The target was a DUF1318 domain-containing protein from Pseudomonadota.

Target sequence: MGLTKDGFIAIKDANAVPLAQRGALTSLVKDENADRANLYKEIAQANGHPEWQAEIQSTFAGRWIDKAQAGWWVQGAGGWVKK

Starting minibinder sequence: SLSPAERFAAFLRALFARFGSPAELSDELSPVQRGILEVLFDFEERQERKRAAAEGEPLDEIPSSSPVGRILRQILRENPDAAEDFADFFRRNQ

Predicted structure:
Amino acid sequence: MGLTKDGFIAIKDANAVPLAQRGALTSLVKDENADRANLYKEIAQANGHPEWQAEIQSTFAGRWIDKAQAGWWVQGAGGWVKK
Amino acid sequence: SLSPAERFAAFLRALFARFGSPAELSDELSPVQRGILEVLFDFEERQERKRAAAEGEPLDEIPSSSPVGRILRQILRENPDAAEDFADFFRRNQ
């Protein structure tokens, strides 16, 4: 599992995931990314400023990368780095 | 100088740096600051439970969505000085 620099999660290496578990992991990633997108949008809209969404998204991304669990990949400016 | 979006982002960064977990919450937070942090921590807990559920825990006990926008809009309506509060917090925590 990996944290993208734009505030989402991804499957870093799908071939490392057993075939029986790939469907569930794909659904989890899709669901979590939808929740993340909604979070950024809702915060921007609650402030009356939908145009703030990108800056809000970047701020949350930084927090989650800073707090990433061991064993997760994090996306830096130069590519993926494992925590 | 920073744009309004960048100032709000800087406020959020300062807030998260100062109050990075539920255990660090304190009475010194304004209702708006506390509300934003509670939305964040609730979101993180919900995501953690969804990941745990995907690994075998029951799924029917995890809410599928949160009224984040409704809660935040209500808090901001009840605290019309929120913009000044954000600016003051940011200056104190640079």

All structures and effects on binding described here were computed, and none was measured.

With Q47R and G69K, the binder's predicted affinity for the target fell sharply. In the parent, Q47 on helix 2 had rested against the target's E32 and hydrogen-bonded to its D35, while G69 on helix 3 had only grazed the target's E42 and A46. Added positive charge might have seemed suited to these acidic neighbours, but the variant could not be placed reliably on the target. Neither mutation could be blamed individually, and the starting design remained the parent.

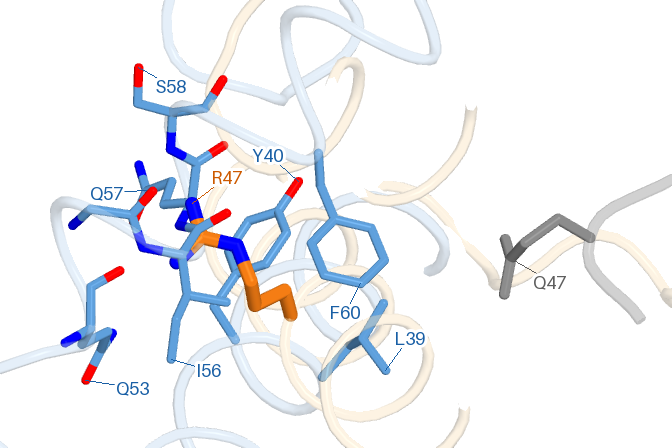
Q47R overlaid on the parent's pose near target L39, Y40, I56 and F60, with the old side chain gray, the new one orange and target residues blue. Here and below, any dashes link polar atoms that lie close in one sampled model; the description keeps to bonds found in a majority of the models.

For predicted binding, the pair F8V and L12Q was very harmful. On helix 1, F8 had packed against target I43, N47, W52 and I56, and L12 against target I56 and T59. No dependable complex emerged for the variant. Shrinking one side chain and making the other polar probably stripped cover from a largely hydrophobic patch, and both mutations were dropped.

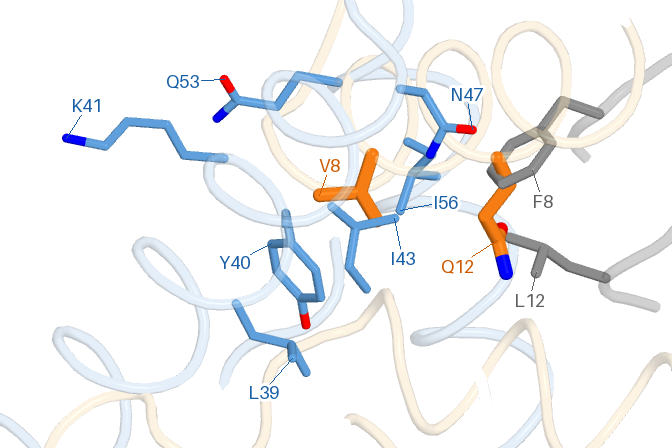
F8V and L12Q overlaid on the parent's pose, near target I43, N47 and I56.

Following E44L, the binder was expected to hold the target far less tightly. E44, on helix 2, had formed a salt bridge with target R63 and had both hydrogen-bonded to and packed against target W64. Leucine could supply neither polar interaction, which may explain why no convincing binding mode was found. E44 was kept.

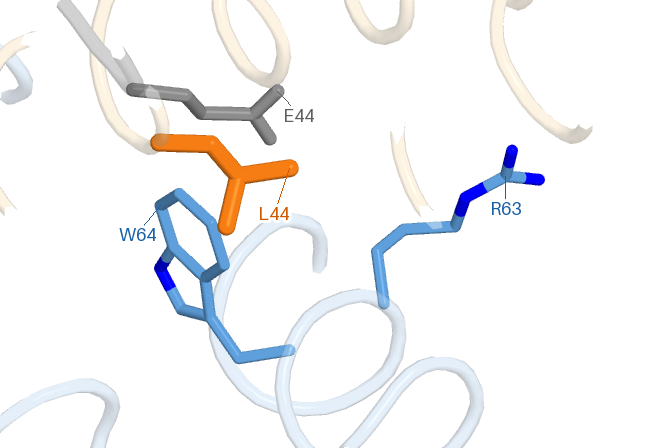
E44L beside target R63 and W64.

Under K50N, the modelled interaction with the target was essentially unaffected. This helix 2 position gave up a salt bridge to target D35, and the asparagine only brushed target M1, I9, L25, L28 and E32. New contacts may have compensated: binder R46 paired with target E32 and lay against D35, and binder Q47 reached target L3. The parent stayed as it was.

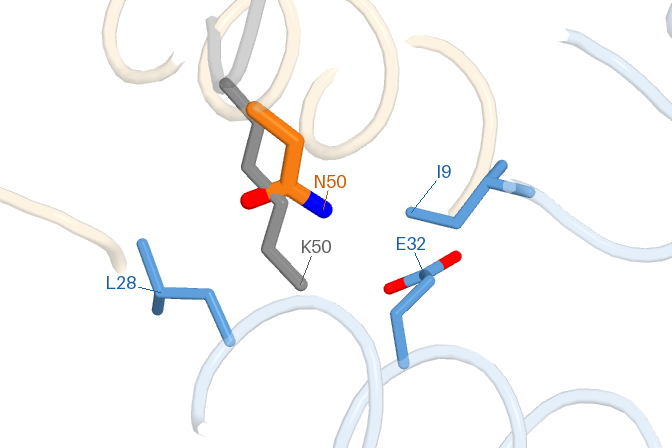
K50N near target I9, L28 and E32, with the parent overlaid on the variant's pose.

The predicted interaction made by the L12M variant lost a great deal of strength against the parent. Binder L12 had sat against target I56 and T59, whereas with methionine the binder's placement became uncertain. Hydrophobicity alone appeared insufficient here, and leucine's branched, less flexible shape may have mattered. The mutation was discarded.

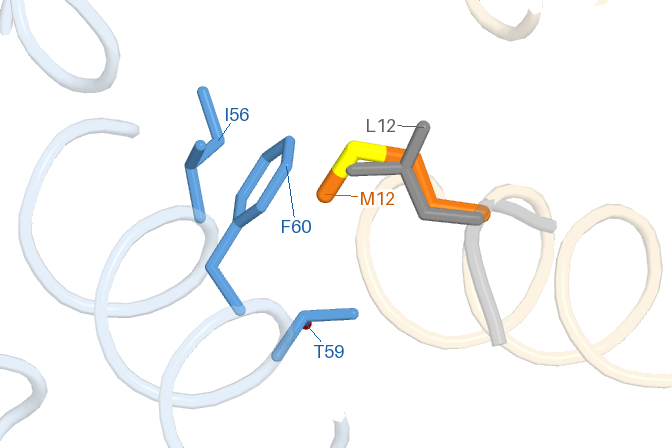
L12M beside target I56, T59 and F60.

With F43M, computed affinity dropped steeply. From helix 2, the F43 ring had contacted target D35, R36, L39 and W64. The variant gave no trustworthy complex to inspect, but a slender methionine plausibly could not replace a broad aromatic face among those side chains. F43 stayed.

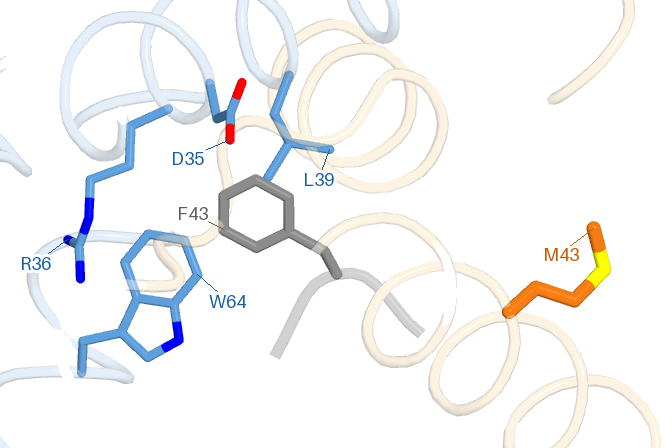
F43M overlaid on the parent's pose, with target D35, R36, L39 and W64.

For modelled binding, A9Y was severely harmful and was not retained. A9, on helix 1, had made only glancing contact with target E55 and T59. A tyrosine may have been too large for the space there, although without a reliable structure of the variant complex this remained a guess.

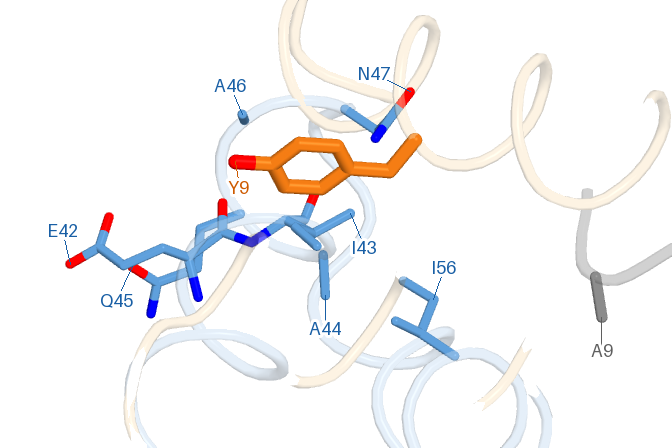
A9Y overlaid on the parent's pose, with target E42, I43, N47 and I56.

Following K50L, the binder was predicted to bind more tightly. The leucine traded the salt bridge with target D35 for packing against target L28 and E32. Binder R46 also gained a salt bridge to target E32, and binder Q47 a contact with target L3. Those secondary gains had appeared with K50N too, without a net benefit, so leucine's own nonpolar packing was the likelier cause. This variant became the parent.

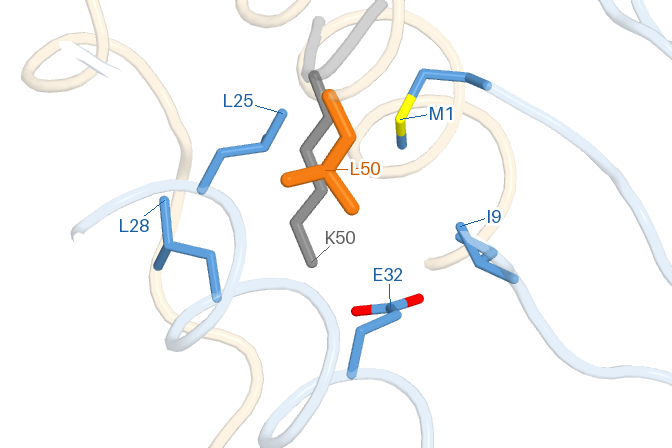
K50L near target L25, L28 and E32, with the earlier binder overlaid on the variant's pose.

Under L59A and G69L together, interaction with the target was favoured in the prediction. In a binder loop, L59 had lain against target Q21 and A24, and the alanine merely skimmed target L28. On helix 3, where glycine had made no consistent contact, L69 settled against target D35 and L39. Binder I36 replaced binder L72 against target I43, and binder A83 gained a backbone hydrogen bond to target N47 and packing on W52. Filling the space at position 69 was a plausible source of the gain, but the mutations were not tested separately. Both were carried forward.

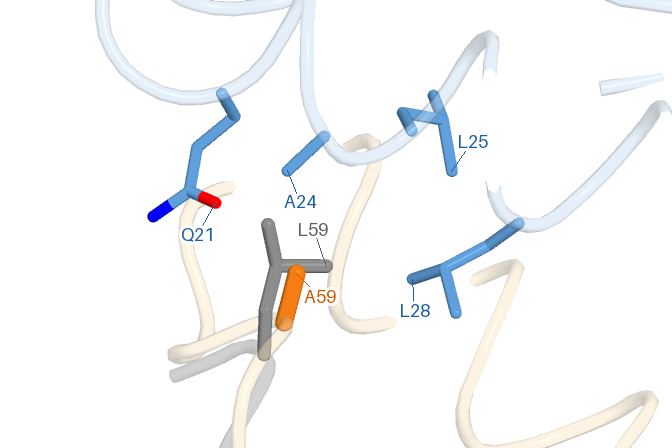
L59A beside target Q21, A24, L25 and L28.

The computed interaction made by the G56S variant lost strength against the new parent. This loop glycine had hardly touched target P18 and Q21, and the serine made a backbone hydrogen bond to Q21. Elsewhere, binder L72 took over from I36 on target I43, while binder R13 and E44 lost their packing on target T59 and K67, respectively. Serine may have restricted the loop and shifted the binder. G56 was retained.

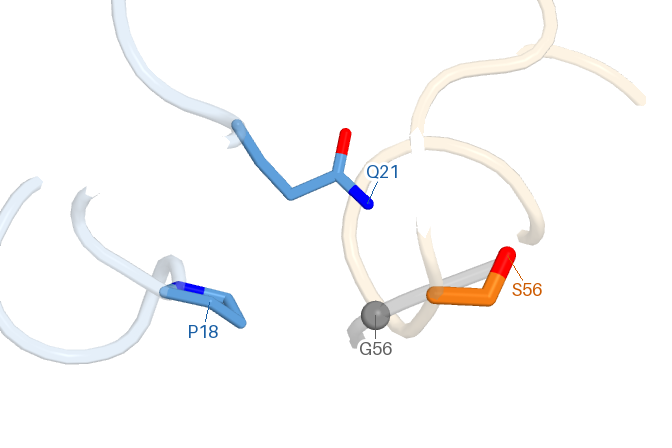
G56S beside target P18 and Q21.

With Q47V, predicted affinity fell. In the current parent, binder Q47 packed against target L3 and W72 and hydrogen-bonded to target R36 and the backbone of W64. Valine still found packing, on target I9 and W72, but its side chain could form neither bond, which probably accounted for the decline. Binder R51 picked up target M1, while binder E44 slipped off target K67. The variant was set aside.

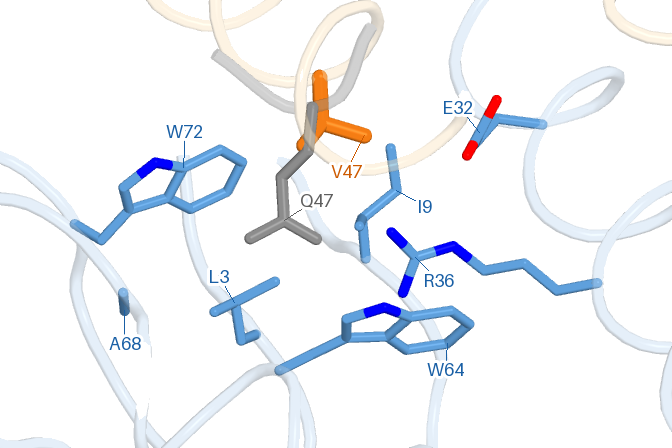
Q47V among target L3, I9, R36, W64 and W72.

For predicted binding, L69I was of little consequence. Isoleucine preserved the contacts with target D35 and L39 and added E42. Binder L72 again replaced I36 on target I43, and binder A9 and R13 lost touch with target E55 and T59. The site seemed to accept either aliphatic shape, and the parent kept its leucine.

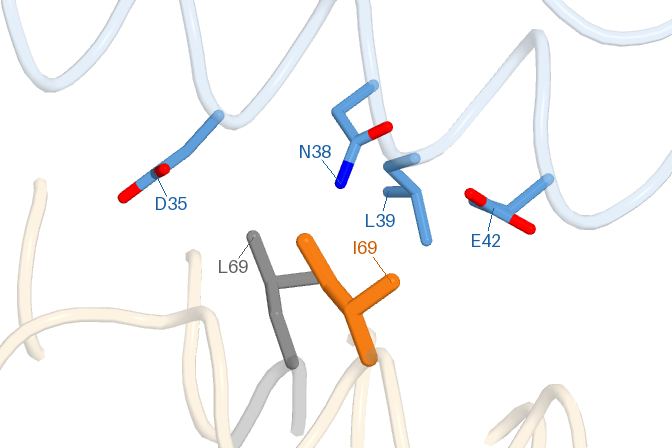
L69I beside target D35, N38, L39 and E42.

Following A9K, the binder was expected to bind less tightly. Like the alanine before it, the lysine lay against target E55, and it formed no salt bridge despite the opposite charge. Binder A5 and R13 lost their contacts with target E55 and T59, suggesting that the longer side chain unsettled helix 1. Relief of the like-charge approach between binder E6 and target E55 apparently did not compensate, nor did new contacts from binder F19 and L72. A9 stayed.

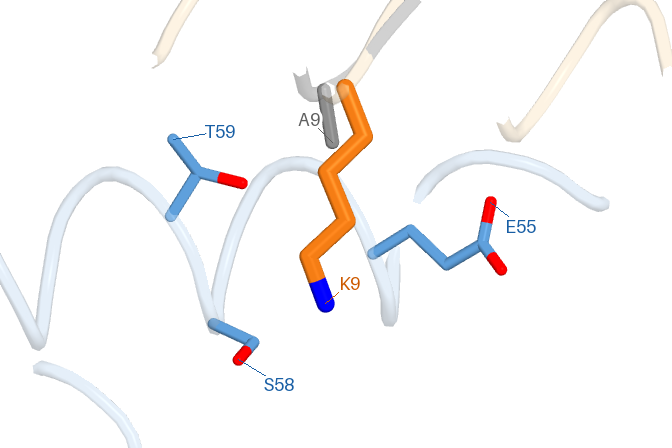
A9K beside target E55, S58 and T59.

Under P4Y, the modelled interaction was disfavoured. Near the start of helix 1, proline and tyrosine both rested on target W52, and the only contact lost was a distant one, between binder E44 and target K67. The contacts did not readily explain the result, and the proline was kept.

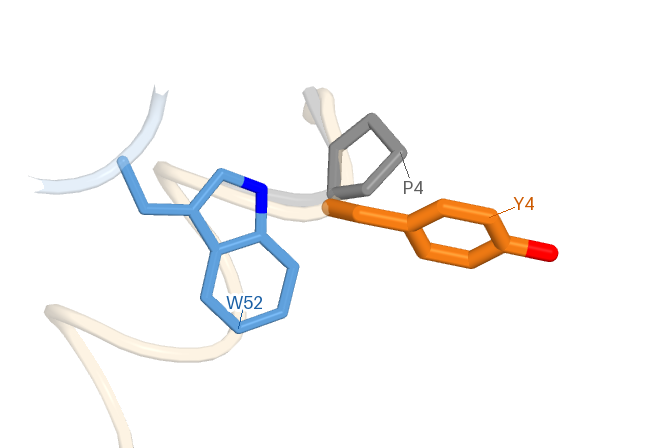
P4Y beside target W52.

The predicted interaction made by the A53M variant gained strength over the parent. Late in helix 2, alanine had scarcely reached target Q21 and L25, whereas methionine extended across target Q21, A24, L25 and L28. A long nonpolar side chain probably suited this mostly hydrophobic surface, adjoining the area covered by binder L50. Binder A82 gained a backbone hydrogen bond to target N47, while binder F8 and F43 lost contact with target N47 and E32, respectively. The variant became the parent.

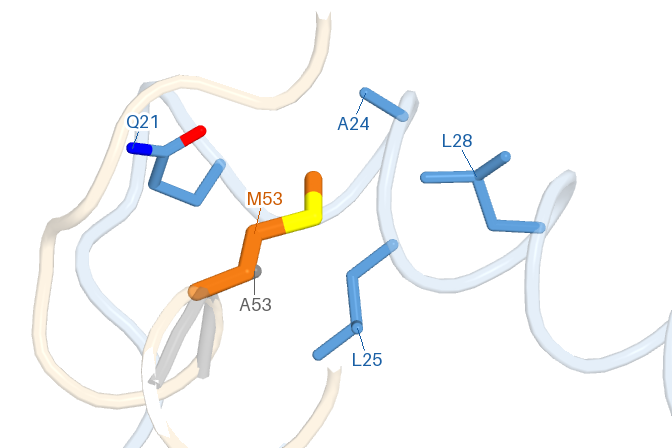
A53M beside target Q21, A24, L25 and L28.

With F8W, computed affinity fell by a wide margin. Tryptophan kept the contacts with target I43, W52 and I56 and even added packing and a hydrogen bond to target N47. However, binder L12 moved from target I56 to F60, binder I36 left target I43, and binder Q47 lost its bond to the backbone of target W64. The larger ring seemed to gain local contacts at the expense of the wider fit, and it was not adopted.

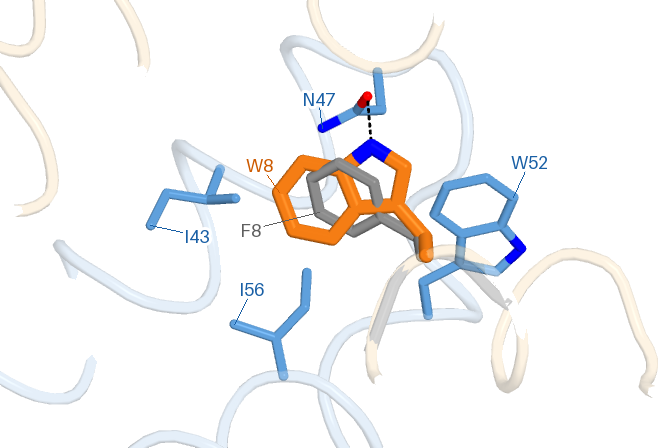
F8W among target I43, N47, W52 and I56.

For modelled binding, the combination of R46K and A83I was harmful. On helix 2, lysine preserved the salt bridge to target E32 but lacked arginine's packing against it. On helix 4, isoleucine lost alanine's contact with target W52, and the backbone hydrogen bonds from binder positions 82 and 83 to target N47 disappeared. The extra bulk may have held that helix away, though each mutation's share was unknown. Neither was kept.

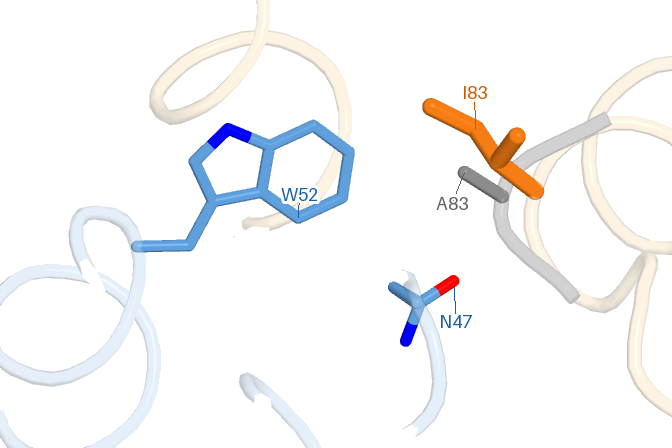
A83I beside target N47 and W52.

Following L69F, the binder was predicted to hold the target less tightly. The ring stayed on target L39 but contacted N38 in place of D35. Although binder F8 regained target N47, binder A9 and E44 came away from target E55 and K67, and binder Q47 lost its bond to the target's W64 backbone. Since isoleucine had been tolerated, the ring's size or shape was the likely problem. L69 remained.

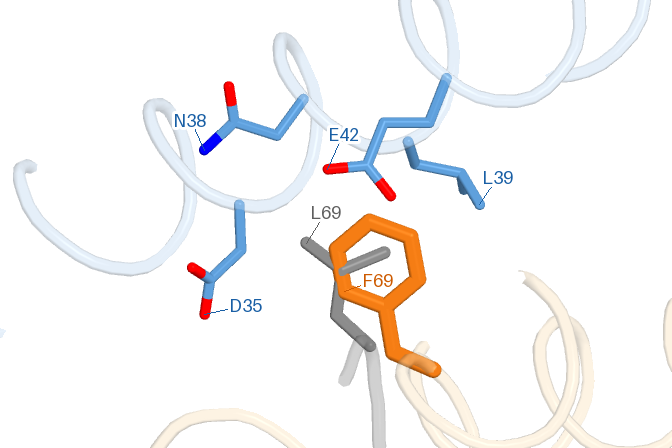
L69F beside target D35, N38, L39 and E42.

Under F43Y and Q47L, the computed interaction was strongly disfavoured. The tyrosine retained target R36 and W64 but lost D35 and L39. The leucine kept glutamine's packing on target L3 and W72 without its hydrogen bonds. Binder A9, R13 and E44 also shed contacts, while binder F8 regained target N47. A poorly accommodated hydroxyl and the missing bonds could both have contributed, and the pair was discarded.

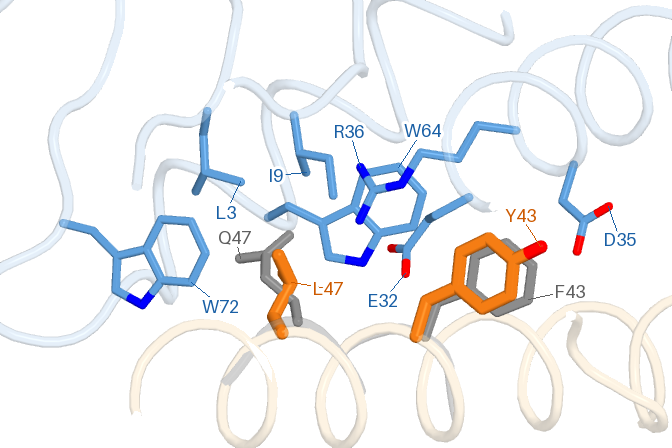
F43Y and Q47L among target L3, D35, R36, W64 and W72.

The best design overall carried K50L, A53M, L59A and G69L. Its interface was modelled with confidence, and it was predicted to bind far better than the starting design.

Final sequence: SLSPAERFAAFLRALFARFGSPAELSDELSPVQRGILEVLFDFEERQERLRAMAEGEPADEIPSSSPVLRILRQILRENPDAAEDFADFFRRNQ

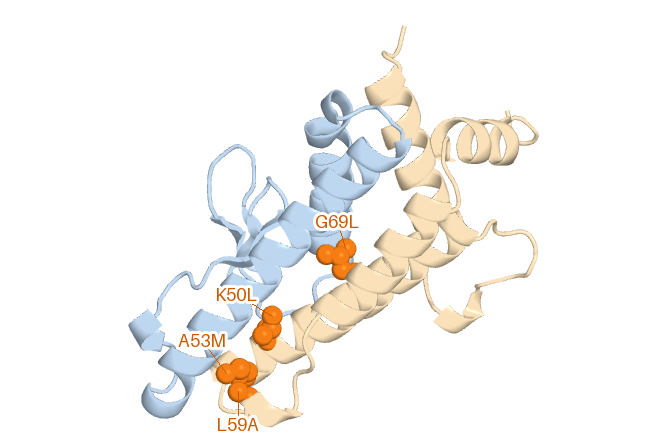
The whole final complex, with the target pale blue, the binder pale orange and the side chains that differ from the start as orange spheres.

Taken together, the predictions favoured a binder with closely fitted hydrophobic anchors: F8 against target I43, W52 and I56, L12 against target I56 and T59, and F43 against target D35, R36, L39 and W64. Even the conservative mutations F8W, L12M and F43M were very costly. Beside these anchors, the predictions favoured polar side chains with specific partners, namely binder E44 for target R63 and binder Q47 for target R36 and the W64 backbone.

Predicted gains came with added nonpolar packing, from leucine at binder position 50 and methionine at 53 along the target surface around L25 and L28. A medium-sized aliphatic residue at binder position 69, facing target D35 and L39, also appeared suitable, although its benefit was seen only together with L59A. The predictions argued against bulky residues at binder position 9, an aromatic ring at 4 or 69, serine in place of the loop glycine at 56, and hydrophobic replacements at 44 or 47. They favoured extending the packed surface while leaving the anchors and their polar neighbours seated.